Designing an antibody Fv against a Klebsiella AraC family transcriptional regulator

Target sequence: MEQHAGDFSVTVRDVRQLTQTESDLLTLLWVLEGSVNLAVAEGASQPLAADGLAIVNRNRRWSLRSAGANAVMILTLSASWLARLDNAFFAVDYQITPRTRDADDGLRRLMRQLLVSGLVNHPGHYRLEANRWLSEIALLLATRFSQPIASTPRRDTEKMEPENSQRGGADRG

Starting Fv, with heavy (HC) and light (LC) chains each numbered sequentially: VH: QVQLKQSDAELVKPGASVKISCKASGYGFTTSLYHWVKQKPEQGLDWIGYIYPLLGITKYNEKFKDKVTLTADKSSSTASMHLNSLTSEDSAVYFCKRQLGNLEYWGQGTTLTVSS VL: DILMTQSHKFMSTSVGDRVSITCKASQDIYNYLAWYQQKPGRSPKVLIYSASNRYTGVPDRFTGSGSGTDFTLTISNVQSEDLTDYFCQQSFDYPYTFGVGTKLELK

Co-folded model of the target and the binder:
Amino acid sequence: MEQHAGDFSVTVRDVRQLTQTESDLLTLLWVLEGSVNLAVAEGASQPLAADGLAIVNRNRRWSLRSAGANAVMILTLSASWLARLDNAFFAVDYQITPRTRDADDGLRRLMRQLLVSGLVNHPGHYRLEANRWLSEIALLLATRFSQPIASTPRRDTEKMEPENSQRGGADRG
Amino acid sequence: QVQLKQSDAELVKPGASVKISCKASGYGFTTSLYHWVKQKPEQGLDWIGYIYPLLGITKYNEKFKDKVTLTADKSSSTASMHLNSLTSEDSAVYFCKRQLGNLEYWGQGTTLTVSS
Amino acid sequence: DILMTQSHKFMSTSVGDRVSITCKASQDIYNYLAWYQQKPGRSPKVLIYSASNRYTGVPDRFTGSGSGTDFTLTISNVQSEDLTDYFCQQSFDYPYTFGVGTKLELK
């Protein structure tokens, strides 16, 4: 299923291989059934199990792969729309972390409401309902999922011992 | 090629219940909408409702809300419609329709005859 | 409930003719309208979705037009296999509703 209004897109897909180039879209991924593997930019492939939730910030390549049957909700939010709601929205990045665990279900519930709204083809009512849920999603992202922009994987330098890990997702200053 | 296979015609007594099934083949069972439609020769087509198996969501035409229950079984890729308290007014051909985006696939129809 | 009215239950035509079947909604349904063909004893077959988009595999002699409340299915160069029943259906608001149908017959 796909909904598009220029400001956002909702798609549910059974993914085998999907690659997305860099764009100014904020992407939310929710694995509704099965599992997939997500790779963001040059990072390592990470598994997303059933009910798994991920955020891909703007201007990152990303890909999904799976060998089995699955269903992934893909929600994209345009930068122009989000900036009109909150002109500082993109002063930060967004991420699922252990500290967001108590908000993760809230995000899933809002995304579910948005998906359910798209099952009915009522242009006027759909756009009103979708804007309600998108605004609540944006508020939840801003208040519970925000992180400083990871423009450079910061290692302060230096740990006593490097971990062989990449800069993406390591410590920062 | 996507196919929908409906269960065989039924002849039943008033007051009984019946289940009409619709088995889907191919990918995307849970990500498709399964609509049900009633057709009587003189009254045309009535939309009964749909089920979306991925989220377990159903929507019913209020006209059928107390008559019909829609279910889906992911393991057998089967959508089913349960009709209760049958009367002669329930005699009709019933169709399931699988909707995936703009794509539609119709079952062959199941004739239900309720006769005393 | 949105009432879908097909004003002609029967229409007569000849092979090779151009015929137009009409459908009127009791309220604005924008372009949320589909046209179906149904042969006796068979399930419906979608011809047009979203008022004007031809479904995959449907011959180009079938054309849907209109928006709002007034919709038309036009069959150019009618073929003998086209002499059957045609229904419109709205999917704008619940419950989804159908027109009663128009039977196209040989003159």

All structures and binding changes here are computed predictions, not laboratory measurements.

1. Problem: What happens when two tyrosines are replaced, by HC Y52L in CDR-H2 and LC Y32H in CDR-L1? Solution: The pair is predicted to be deleterious, so the starting design stays. HC Y52 originally rests against target L119, and LC Y32 against target N121 and P123. The variant cannot be placed reliably on the target, and neither mutation can be singled out.

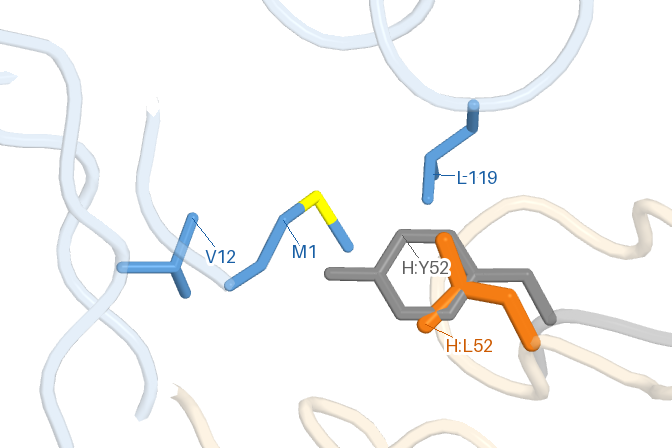
HC Y52L near target M1, V12 and L119, with the old side chain gray, the new one orange and target residues blue. Each close-up shows one of several predicted models, with close polar atoms joined by dashes; the text counts only contacts that most of the models share.

2. Problem: How does HC T30H in CDR-H1 fare? Solution: Predicted affinity decreases, and the mutation is set aside. The threonine touches target E33 and hydrogen bonds to it. Losing that bond may matter in this background, but there is no dependable pose to show what histidine does instead.

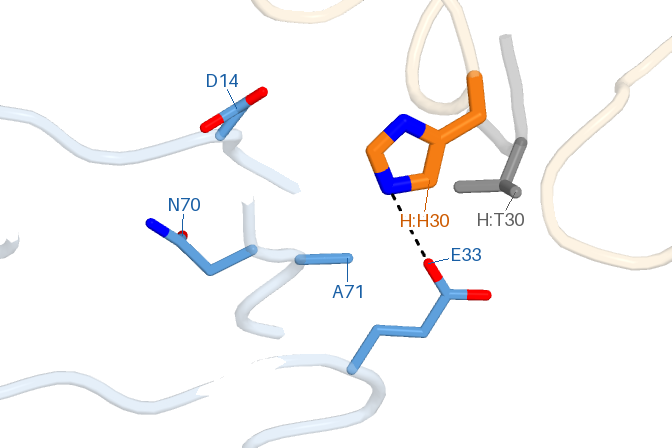
HC T30H beside target D14, E33, N70 and A71.

3. Problem: What does HC K59M in CDR-H2 do? Solution: It is predicted to be strongly beneficial and gives the best design so far. Lysine has no stable target contact, whereas methionine lies against V120 on a target helix. An uncharged, flexible side chain probably suits this hydrophobic spot. The gain comes even though LC D93 loses its hydrogen bond to target H122.

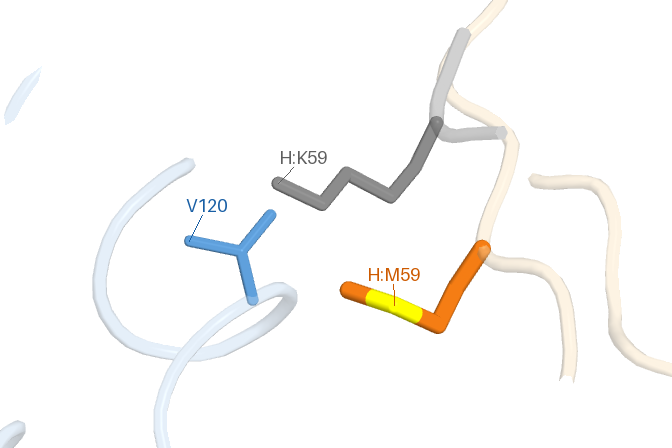
HC K59M next to target V120.

4. Problem: What follows from adding a ring to CDR-H2 with HC L54F? Solution: The variant is predicted to bind far worse, so leucine stays. It nestles against target L32, E33 and A71, where a rigid ring may be too bulky. That remains an inference, since the variant has no reliable pose.

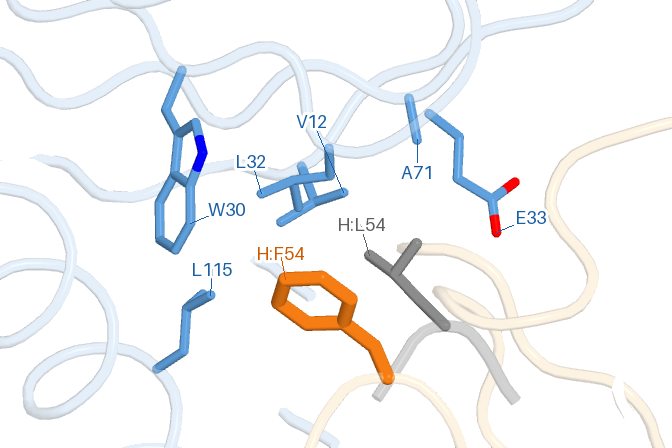
HC L54F among target V12, W30, L32, E33, A71 and L115.

5. Problem: What about a polar residue there, HC L54N, together with HC Y27F in CDR-H1? Solution: This pair is inferior by the score and is dropped. The Fv docks differently, with HC position 27 moving from target R16 to E33 and A50. HC N54 gives up the leucine's contacts and only grazes target R112. With step 4, this suggests that the site prefers a medium aliphatic side chain, although HC Y27F may contribute.

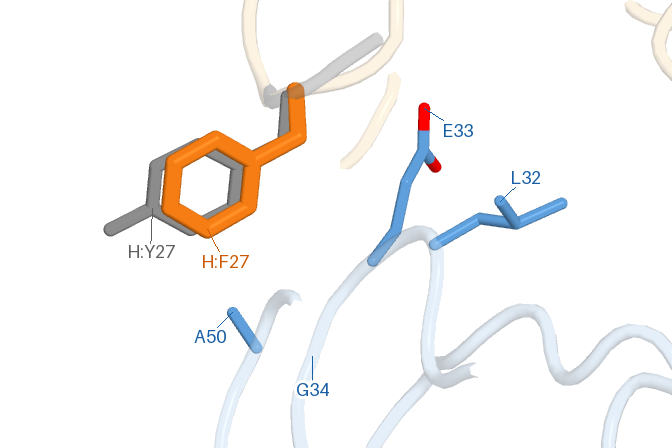
HC Y27F near target L32, E33, G34 and A50, with the old binder laid onto the new pose.

6. Problem: How does the design respond to LC Y32D in CDR-L1 and LC F92V in CDR-L3? Solution: Predicted affinity decreases sharply, and both rings are retained. Each lies against target P123. Valine keeps that contact but aspartate does not, while HC T31 gains a backbone hydrogen bond to target M1. Aromatic faces pair well with proline, so losing either ring could be costly.

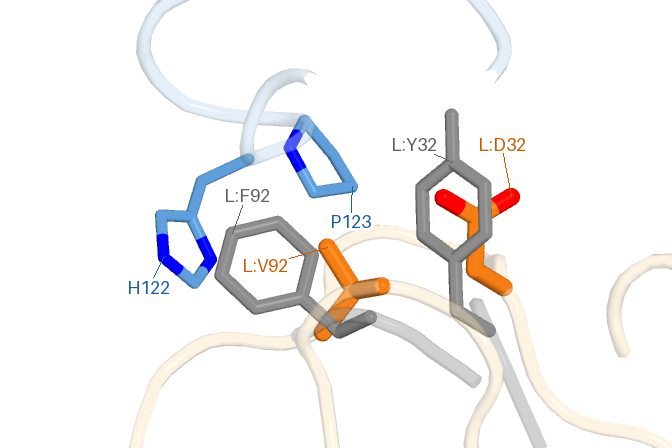
LC F92V and LC Y32D beside target H122 and P123.

7. Problem: What comes of enlarging two side chains, with HC Y52W and, in CDR-H3, HC L103Y? Solution: The combination is predicted to be very damaging and is discarded. Tryptophan keeps target L119 and also reaches V12 and L115, but the pose shifts and HC L55 loses target L115. The larger ring may displace its neighbour. HC position 103 has no lasting target contact before or after, though an indirect effect is possible.

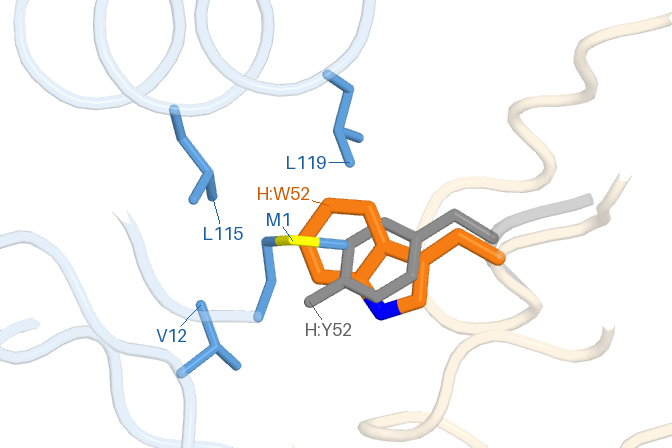
HC Y52W with target M1, V12, L115 and L119.

8. Problem: What is the effect of shortening a CDR-H1 side chain with HC L33V? Solution: The variant is far inferior by the score, so leucine remains. Leucine only brushes target L119, and valine falls out of contact. HC Y50 also loses its hydrogen bond to the target L119 backbone, and HC M59 leaves target V120, although HC Y52 gains target M1 and HC I57 gains target L119. The leucine may help position its neighbours.

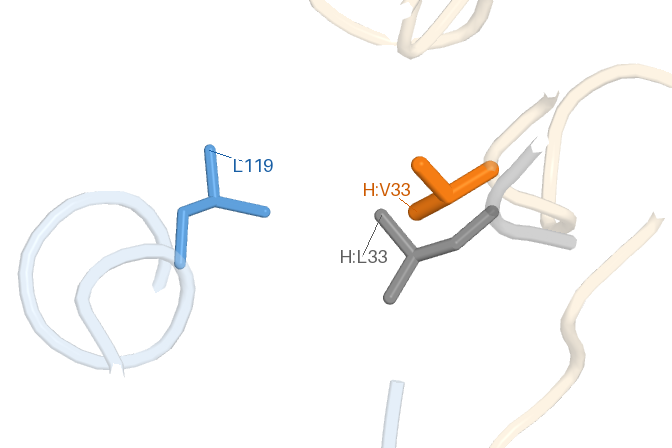
HC L33V near target L119.

9. Problem: How does HC L100F in CDR-H3 perform? Solution: It is predicted to be advantageous and joins HC K59M in the best design so far. Leucine makes no consistent contact, but phenylalanine meets M1 and R13 on the target's strands, plausibly because its flat ring suits their long side chains. HC T31 gains contact with target R13 and a backbone hydrogen bond to target M1, which HC Y52 now touches too. LC Y94 lets go of target V120.

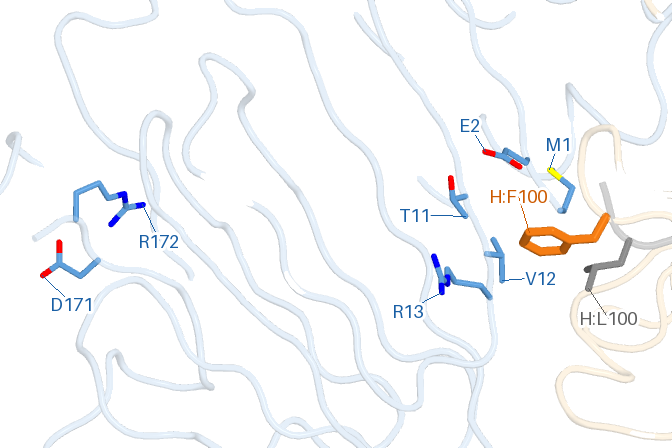
HC L100F with target M1, E2, T11, V12 and R13.

10. Problem: What do HC T31Y in CDR-H1 and HC L55F in CDR-H2 do together? Solution: They are predicted to be highly deleterious and are not kept. HC T31 sits against target V12, R13 and A71, and HC L55 against target L115. Either ring might crowd its site, but the variant's placement is too uncertain to tell.

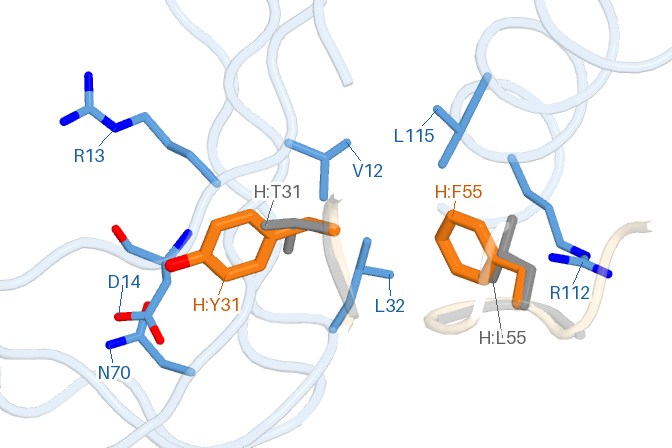
HC T31Y and HC L55F laid onto the earlier design's pose, near target V12, R13, L32 and L115.

11. Problem: What difference does a single hydroxyl make, in HC F100Y? Solution: Predicted affinity decreases, so phenylalanine stays. Tyrosine trades packing against target M1 and R13 for a hydrogen bond to the target D14 backbone. As the pose shifts, HC T31 loses target R13 and LC Y94 regains target V120. The new bond apparently does not repay the lost packing.

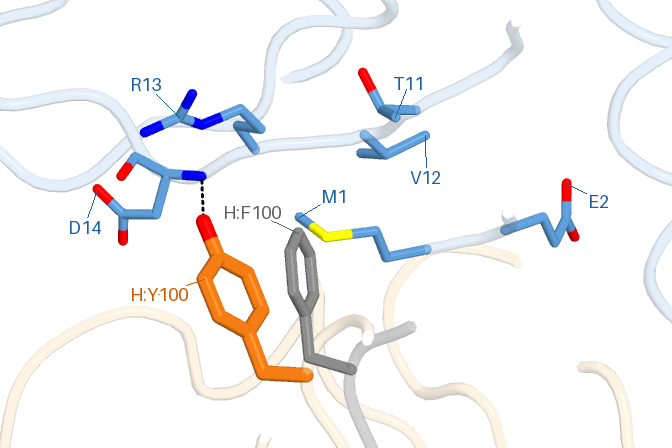
HC F100Y near target M1, R13 and D14.

12. Problem: How do two smaller residues, HC T31A and LC Y32N, affect the design? Solution: It is predicted to bind much worse, and neither is adopted. Alanine trims a side chain that touches target V12, R13 and A71, while asparagine replaces a ring that now lies against target G124. Lost packing is a plausible cause, but no trustworthy pose confirms it.

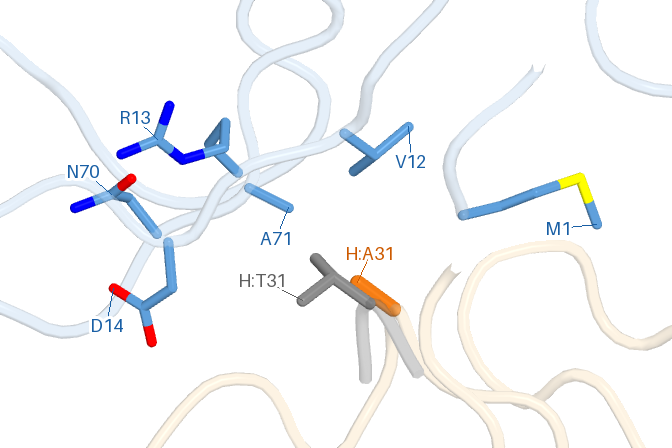
HC T31A among target M1, V12, R13 and A71.

13. Problem: And HC T31I on its own? Solution: This is inferior by the score, and threonine is retained. Isoleucine still touches target V12, R13 and A71 and adds D14, but the backbone hydrogen bond to target M1 disappears. HC Y52 and HC F100 both lose target M1, and HC F100 also loses target R13. The extra bulk seems to disturb a shared network.

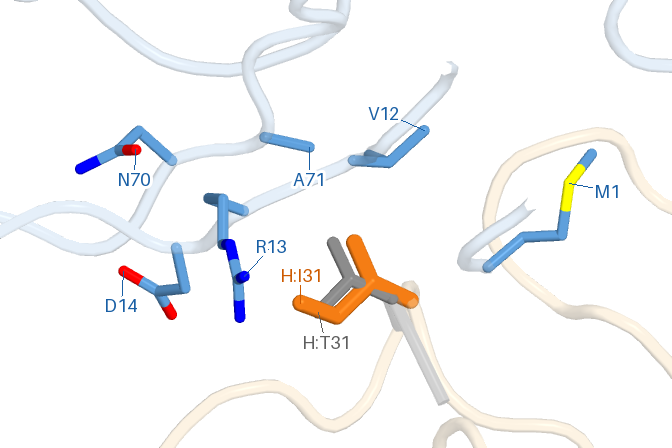
HC T31I with target M1, V12, R13, D14 and A71.

14. Problem: What happens when HC T30H returns, now with LC D93Y in CDR-L3? Solution: Predicted affinity increases, and both enter the best design so far. HC H30 leaves target E33 to rest on D14 and hydrogen bond to the N70 backbone, both in target loops. LC Y93 keeps contact with target H122, without the hydrogen bond that aspartate has regained by this stage. HC L54 loses target L32. The contrast with step 2 could reflect LC D93Y, the mutations adopted since, or both.

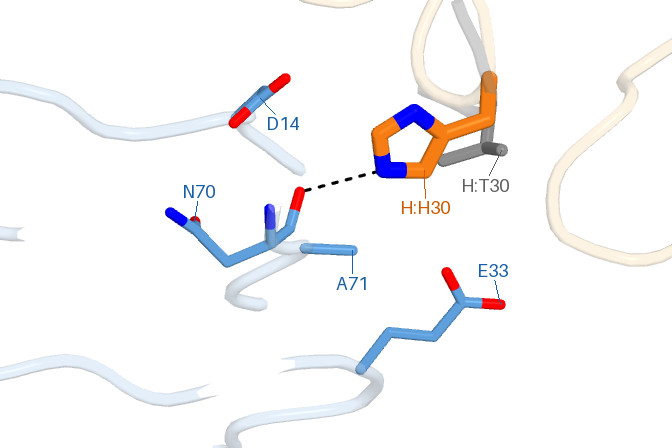
HC T30H near target D14, E33, N70 and A71.

15. Problem: How does a smaller ring, HC Y52H, compare? Solution: It is predicted to bind worse and is left out. Tyrosine spans target M1 and L119, whereas histidine reaches only L119. HC F100 also loses target M1 and E2, suggesting that the two rings hold the target's N-terminus together.

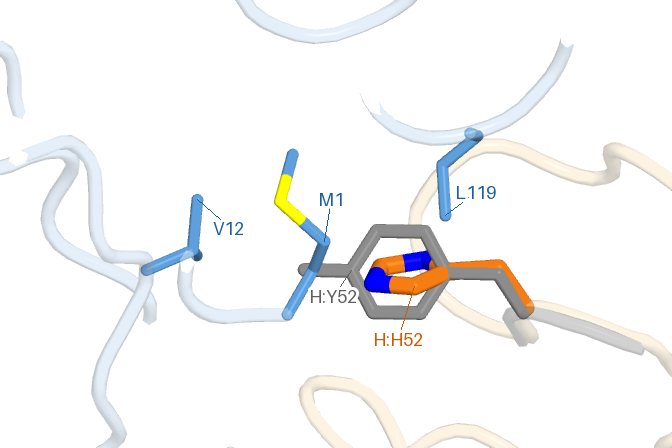
HC Y52H beside target M1, V12 and L119.

16. Problem: What results from HC Y52N with LC S91A in CDR-L3? Solution: The pair is predicted to be severely damaging, leaving the best design so far unchanged. Asparagine keeps target L119 but not M1, HC F100 loses target M1 and E2, and HC T31 loses target R13. This echoes step 15, although LC S91A also removes a glancing contact with target P123 and may share the blame.

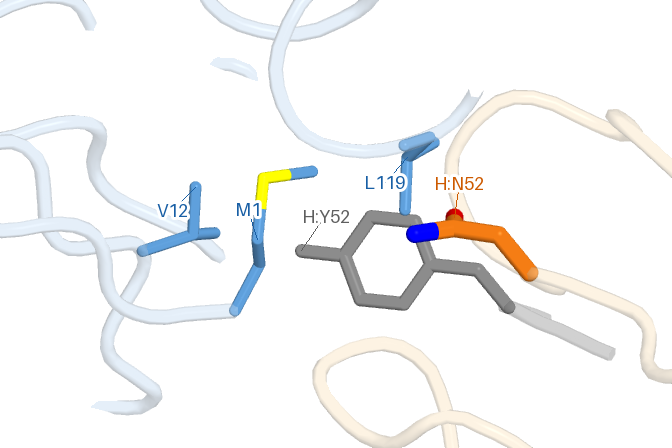
HC Y52N near target M1, V12 and L119.

The best design overall comes from step 14 and carries HC T30H, HC K59M, HC L100F and LC D93Y. It is predicted to bind far better than the start, with a confidently modelled interface.

Final Fv: VH: QVQLKQSDAELVKPGASVKISCKASGYGFHTSLYHWVKQKPEQGLDWIGYIYPLLGITMYNEKFKDKVTLTADKSSSTASMHLNSLTSEDSAVYFCKRQFGNLEYWGQGTTLTVSS VL: DILMTQSHKFMSTSVGDRVSITCKASQDIYNYLAWYQQKPGRSPKVLIYSASNRYTGVPDRFTGSGSGTDFTLTISNVQSEDLTDYFCQQSFYYPYTFGVGTKLELK

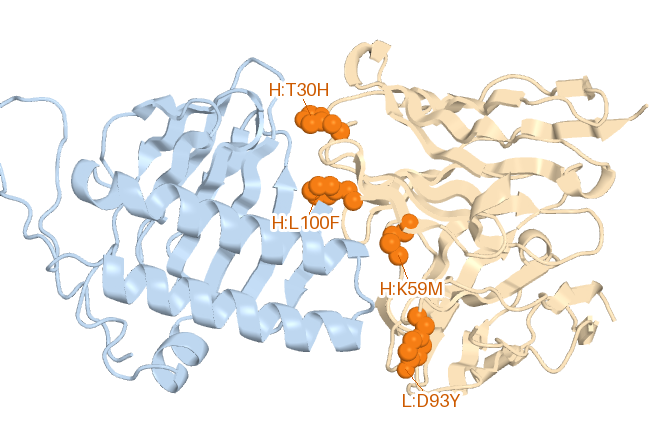
The final complex, with the target pale blue, the binder pale orange and side chains that differ from the start as orange spheres.

The predictions favor hydrophobic cover for target L115, V116, L119 and V120, supplied by HC L55, I57 and M59, while HC Y50 and LC Y94 hydrogen bond to the target L119 backbone. On the target's strands around M1 and R13, they favor phenylalanine at HC 100 and a compact threonine at HC 31, with HC Y52 bridging to the helix. Leucine is preferred at HC 33 and HC 54, and framework residue HC K74 forms a salt bridge with target E33. Aromatic residues at LC 32, 92 and 93 cover target H122 to G124, and HC H30 reaches target D14 and N70, though support for these comes only from paired mutations.

The predictions argue against resizing HC Y52, adding bulk at HC 31 or 54, shortening HC L33, adding a hydroxyl to HC F100, or removing both LC rings at positions 32 and 92. Above all, they favor new contacts from side chains that previously have none, with the shared packing around target M1 and L119 left intact.